# Nanobody edits against a YybH family protein

The target is a YybH family protein from Williamsia: MTVTDHTAAVLDVHELHHRWEAAFNAGDIDAMMAMYTDDAVIVPGPGAPEVRGTDAIRQALVDFVALGGTIHGTDRFWLVAGDLALGSGAHQMTGAHAPDGTPIDLHGITCEIAVRGDDGAWRFLIDHPFGGSDQG

The starting nanobody, numbered sequentially along its chain: QVQLVESGGGLVQAGGSLRLSCAASGFSSFIFVMAWYRQAPGKEREWVAAIIPISGETKYADSVKGRFTISRDNAKNTVYLQMNSLKPEDTAVYYCYVFSSEEYWGQGTQVTVSA

Structure prediction before any mutation:
Amino acid sequence: MTVTDHTAAVLDVHELHHRWEAAFNAGDIDAMMAMYTDDAVIVPGPGAPEVRGTDAIRQALVDFVALGGTIHGTDRFWLVAGDLALGSGAHQMTGAHAPDGTPIDLHGITCEIAVRGDDGAWRFLIDHPFGGSDQG
Amino acid sequence: QVQLVESGGGLVQAGGSLRLSCAASGFSSFIFVMAWYRQAPGKEREWVAAIIPISGETKYADSVKGRFTISRDNAKNTVYLQMNSLKPEDTAVYYCYVFSSEEYWGQGTQVTVSA
Repeated sequence: MTVTDHTAAVLDVHELHHRWEAAFNAGDIDAMMAMYTDDAVIVPGPGAPEVRGTDAIRQALVDFVALGGTIHGTDRFWLVAGDLALGSGAHQMTGAHAPDGTPIDLHGITCEIAVRGDDGAWRFLIDHPFGGSDQG
Repeated sequence: QVQLVESGGGLVQAGGSLRLSCAASGFSSFIFVMAWYRQAPGKEREWVAAIIPISGETKYADSVKGRFTISRDNAKNTVYLQMNSLKPEDTAVYYCYVFSSEEYWGQGTQVTVSA
């Protein structure tokens, strides 16, 4: 198969970051949304308010993709306990710009909780993309 | 609803200092850029300084490097511009700029530097 199936369930939590990265770089919002639970929360940046609910999370991801950047990252760890996993990755986004031309290059250390659902799929419950670098 | 509230402008003698503030509220998504622009009478609006809230990275126009400092309150969506060693050519209306889902502009605050 020469086409990445962005809709396939993530059955191994160690694949969650790379599947999300591939979906982001492809601009596949539906695939990204499939990797979040219905009650998920994203903390978009240091000191930023939590984003909750499917519509709000979708909009936040749309805004992030629209910057035009490319994300690359590596896992730092996943620690699995039953149907819960604590995860962290190191990531970098390059090539993004604001409409005024300001370059937006980002890097950070994530802090995430993933849960395994009844279907066997792992999804983010808490996504704190800069949580390892958060000043609070 | 999104609001940008600027403050801190005024009249100051050359060599003096002012601190501008911009309180940003009503955002429900990423805030990617916070910046200050200025516009002197008869001139185009020009970029002055920017901060990337996520990384903390700052950038400055050459004309203000070493004199102005942009910063952000980590607990608030408030951006500051500390302006030191002010010159008459810094006289302008200063505008707060925020990029999130869209571009947002403040109404501007007047800075006047007298000789």

All structures here are computed, so every effect on binding is a prediction rather than a measurement.

## The target's helix and strand

What does S29F + F30Y do in CDR1, written as it reads along the binder, S29→F + F30→Y? S29 hydrogen-bonds to target D63, and F30 rests against target P44, A60 and F64.

Predicted binding is greatly reduced, and the starting design remains the reference. No reliable pose emerges. Losing the hydrogen bond or adding bulk could be responsible.

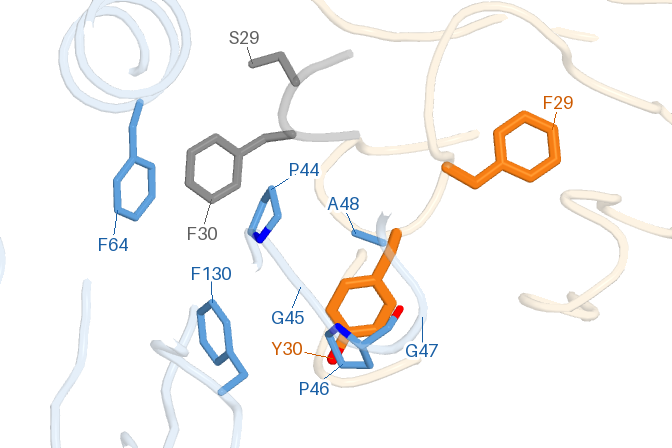
S29→F + F30→Y overlaid on the earlier pose near target P44, P46 and F64, with old side chains gray, new ones orange and target residues blue. Only one of the repeated predictions is pictured each time, with dashes for its possible hydrogen bonds; a bond that most other predictions lack is treated as absent in the text.

How does S101→R fare in CDR3, where the serine only grazes target D63?

Predicted binding is improved, and this becomes the reference. Arginine reaches target Q59 and D63 on the helix and forms a salt bridge with D63. Its length and positive charge probably explain the gain.

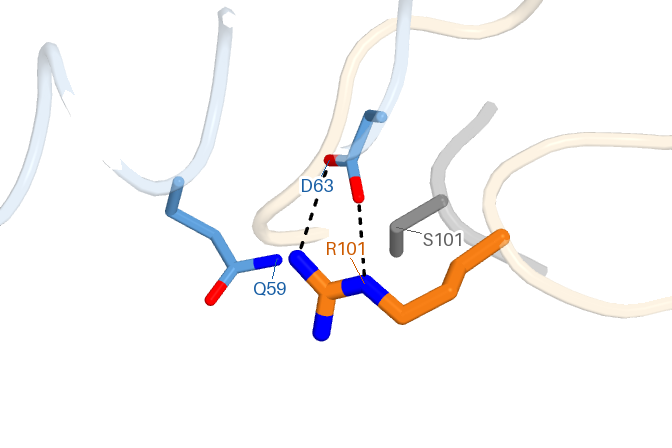
S101→R beside target Q59 and D63.

What about I54→L + S55→Q in CDR2? I54 lies against target L106 and F130, while S55 hardly reaches target D105.

The pair brings a predicted gain and joins the reference. L54 contacts target F64 and L106, while Q55 lies along target L106 and H107 and hydrogen-bonds to the H107 backbone. Better hydrophobic fit and a polar link to the strand may both contribute.

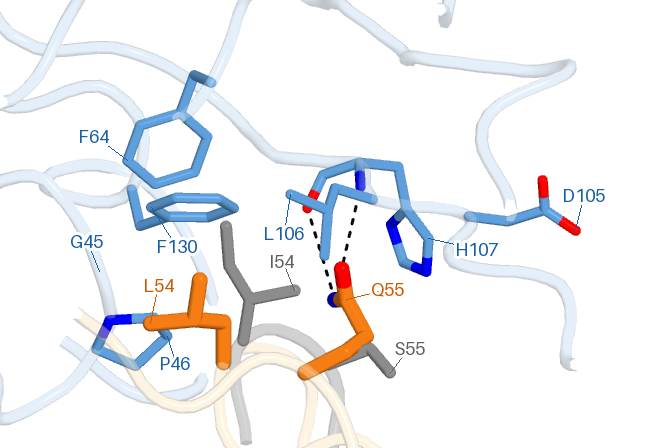
I54→L + S55→Q among target F64, L106, H107 and F130.

## The target loop around D100

Does F99→Y matter in CDR3, where the ring sits against target L67, A98, P99 and I104?

Predicted binding is essentially unchanged, so the reference keeps F99. Tyrosine retains these contacts except I104, which binder I52 picks up. The hydroxyl finds no hydrogen-bond partner on the target and seems to add little.

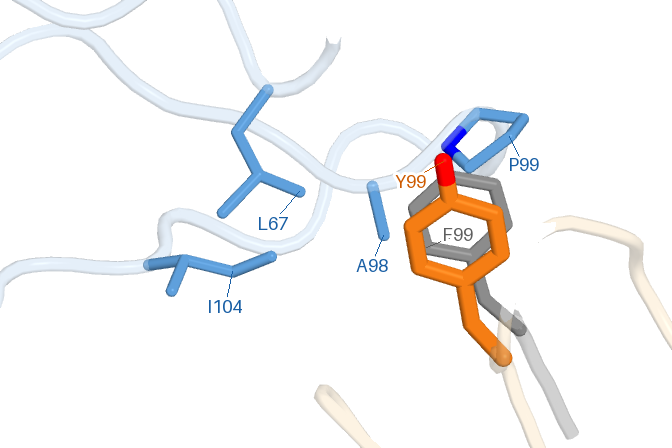
F99→Y with target L67, A98, P99 and I104.

What happens with V33→Y in CDR1, where valine touches target T102 and I104?

Predicted binding stays about level, and V33 is retained. Tyrosine meets target A98, D100 and T102, hydrogen-bonding to D100 and T102. However, binder F30 leaves target A60 and binder Y97 leaves D100, so gains and losses may cancel.

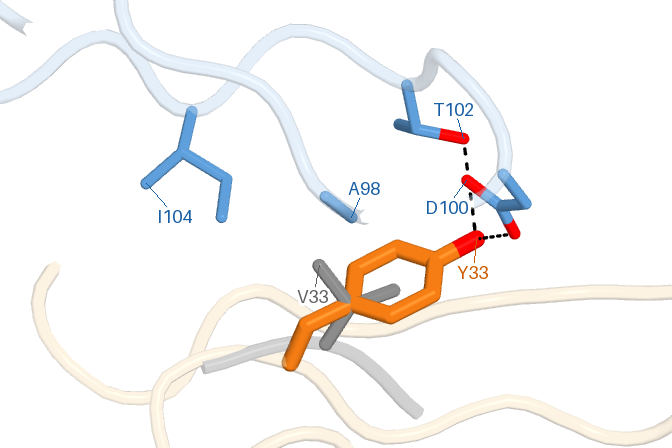
V33→Y near target A98, D100, T102 and I104.

And Y97→T + F99→Y in CDR3? Y97 leans on target D100, and F99 on target L67, A98, P99 and I104.

The result is a large predicted loss, and neither edit is kept. Y99 preserves the ring's contacts, but T97 has no lasting hold on the target. Binder E103 leaves target P99 and sits near the similarly charged D100. Since F99→Y alone is neutral, Y97→T is the likelier cause.

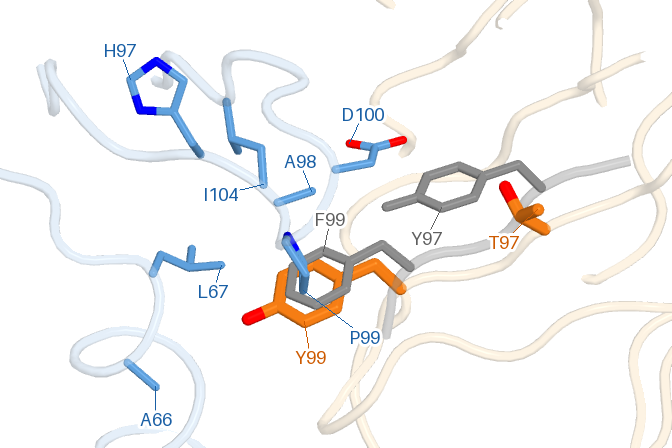
Y97→T + F99→Y near target L67, P99 and D100.

## CDR1 and CDR3 around F64

What comes of F30→Y + R101→W? F30 contacts target P44, A60 and F64, while R101 touches target Q59 and pairs with D63.

This design is predicted to bind far more weakly, and the reference stands. The pose shifts, putting Y30 against target P46 and W101 against target D63, F64 and L67. Both the salt bridge and binder S29's hydrogen bond to D63 disappear, which the new packing apparently cannot offset.

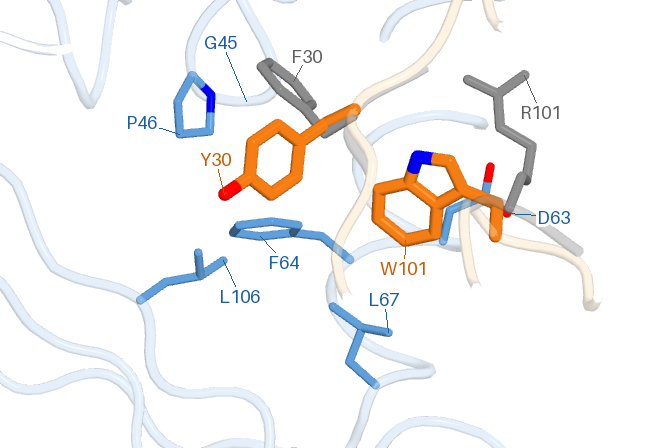
F30→Y + R101→W near target P46, D63, F64 and L67, with the old binder overlaid on the new pose.

How about F30→V + Y97→I, replacing the rings that touch target P44, A60 and F64 and target D100, respectively?

Predicted binding falls sharply, and both edits are dropped. The binder has no dependable pose, so contacts cannot explain the loss or assign it to either edit.

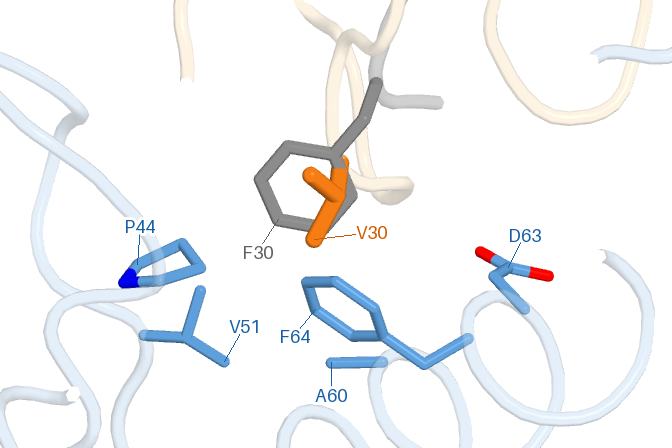
F30→V near target P44, A60 and F64.

## CDR2 and the strand

Where does I52→W + L54→Q lead? I52 only brushes target T102, P103, I104 and L106, while L54 sits against target F64 and L106.

It leads to a large predicted loss, leaving the reference as it is. W52 contacts target T102 and P103, Q54 contacts target L106 and F130, and they hydrogen-bond to the backbones of P103 and H107, respectively. Yet binder Q55 leaves L106, and CDR1 loses contacts with the helix. A bulky ring, or a polar group in a hydrophobic patch, may disturb the fit.

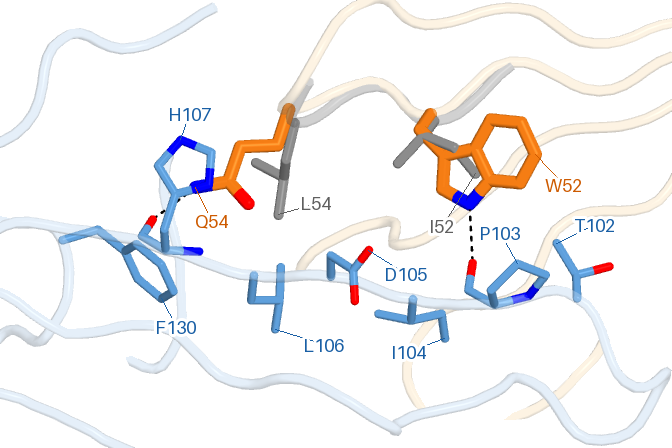
I52→W + L54→Q along target P103, L106 and H107, with the old binder overlaid on the new pose.

What is the effect of Q55→N + R101→S? Q55 touches target L106 and hydrogen-bonds to the H107 backbone, while R101 forms the salt bridge with target D63.

Predicted binding is reduced, so Q55 and R101 stay. N55 lies against target L106 and F130 without that hydrogen bond, and S101 scarcely reaches D63. Both side chains may be too short, though only position 101 has been tested alone.

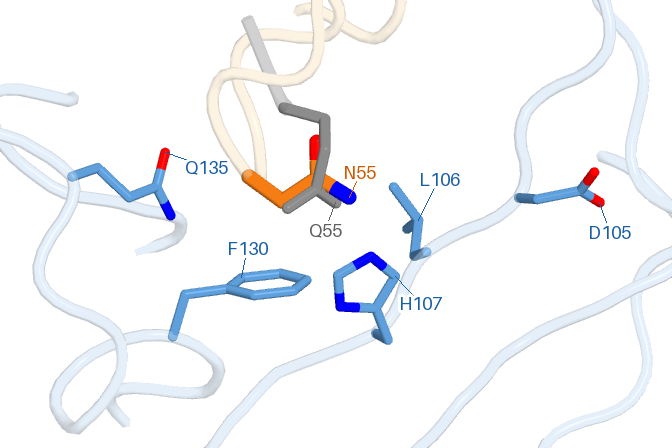
Q55→N near target L106, H107 and F130.

## The loop and the hydrophobic patch beside it

What does Y97→L do by itself, replacing the ring that rests on target D100?

The design is predicted to bind more weakly and is set aside. Leucine makes only glancing contact with D100, and binder E103 again sits near that negative charge. Repulsion may contribute, since V33→Y also removes Y97's contact but shows neither this close approach nor a predicted loss.

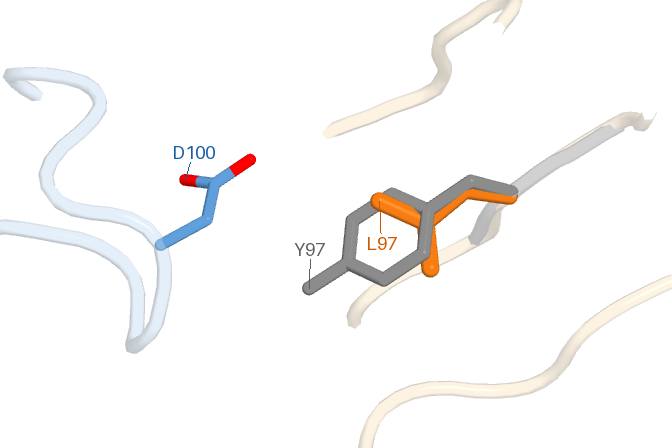
Y97→L beside target D100, with the old binder overlaid on the new pose.

How does F32→L + I52→N turn out? In CDR1, F32 covers target D63, F64 and L67, while I52 lightly touches the stretch from target T102 to L106.

Predicted binding is much reduced, and the reference holds. L32 contacts target L67 and I104 but gives up D63 and F64. N52 hydrogen-bonds to the backbone of target D105, while binder E57 approaches that residue's like charge. Poorer coverage of the helix and charge repulsion are both plausible causes.

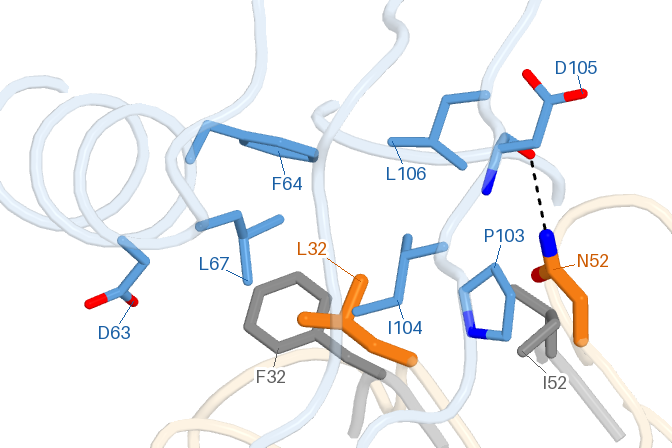
F32→L + I52→N near target F64, L67, I104 and D105.

What about V33→W + I52→M, where V33 contacts target T102 and I104 and I52 skims the same stretch?

A large predicted loss rules the pair out. No trustworthy pose is found. Two longer side chains might crowd this spot, but there are no contacts to confirm it.

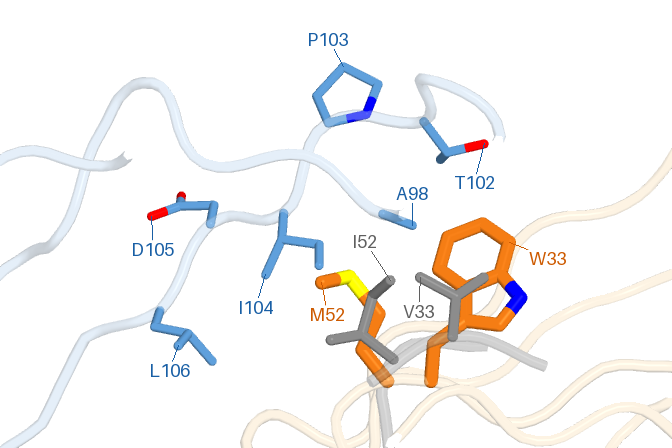
V33→W + I52→M near target T102, I104 and L106.

What follows from Y97→L + F99→H, with Y97 on target D100 and F99 against target L67, A98, P99 and I104?

Predicted binding drops steeply, with no settled pose, and the reference is kept. Y97→L alone costs less, suggesting that the smaller, more polar histidine adds to the damage on this largely hydrophobic surface.

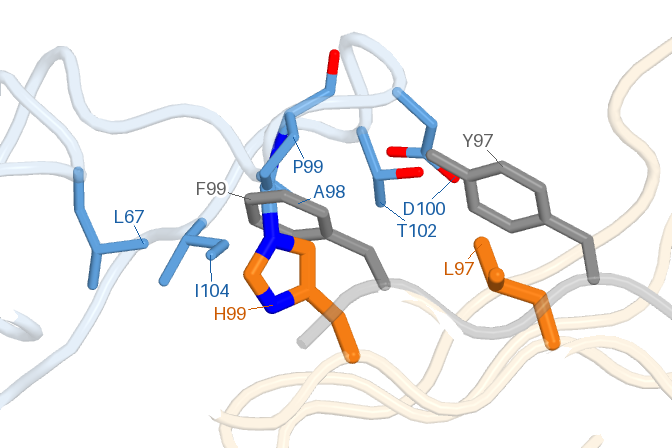
Y97→L + F99→H near target L67, P99, D100 and I104.

And F30→T + V33→Y in CDR1? F30 lies against target P44, A60 and F64, and V33 against target T102 and I104.

Predicted binding is improved, making this the reference. T30 keeps only the F64 contact, while Y33 again hydrogen-bonds to target D100 and T102. Binder I52 gains target I104 and L54 gains target F130, although S29 loses its bond to D63 and Y97 leaves D100. Because V33→Y alone is neutral, F30→T appears to tip the balance, perhaps by letting the binder settle differently. It is not tested without Y33.

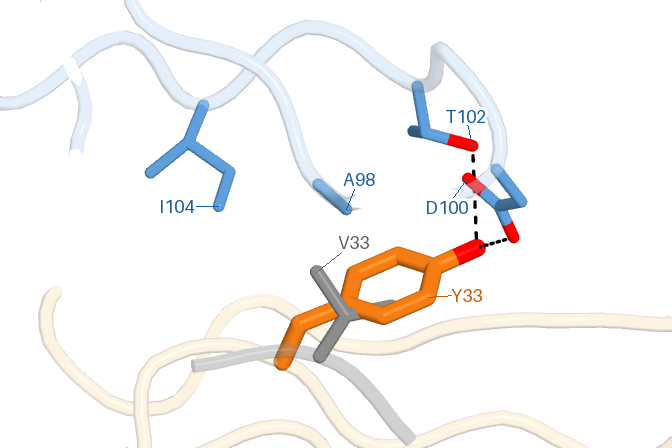
V33→Y beside target A98, D100, T102 and I104.

## What the target wants

The best design carries F30→T + V33→Y + I54→L + S55→Q + S101→R. It has a confidently modelled interface and is predicted to bind far more tightly than the start.

Its sequence is: QVQLVESGGGLVQAGGSLRLSCAASGFSSTIFYMAWYRQAPGKEREWVAAIIPLQGETKYADSVKGRFTISRDNAKNTVYLQMNSLKPEDTAVYYCYVFSREEYWGQGTQVTVSA

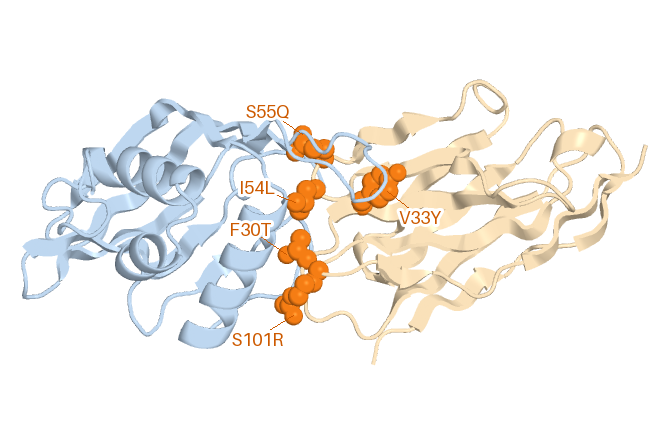
The final complex, with the target pale blue, the binder pale orange and side chains that differ from the start as orange spheres.

At the target's helix, the predictions favor a long, positive side chain at binder 101 to pair with D63. They favor hydrophobic cover for target F64, L67, I104, L106 and F130, supplied by binder F32, I52, L54 and F99, although these are mostly tested in pairs. At the strand, binder Q55 reaches the backbone of target H107.

At the target loop, the favored design offers hydrogen bonds to D100 from binder Y33 and framework Y37, with an aromatic ring at binder 99, where tyrosine serves about as well as phenylalanine. Small, polar T30 is favored in the company of Y33.

The predictions argue against replacing binder Y97 with a smaller side chain, giving up the D63 salt bridge, or bringing acidic groups near target D100 and D105. Tryptophan at binder 33, 52 or 101 and tyrosine at 30 appear only in pairs with large predicted losses, so they warrant caution even though their individual effects are unknown.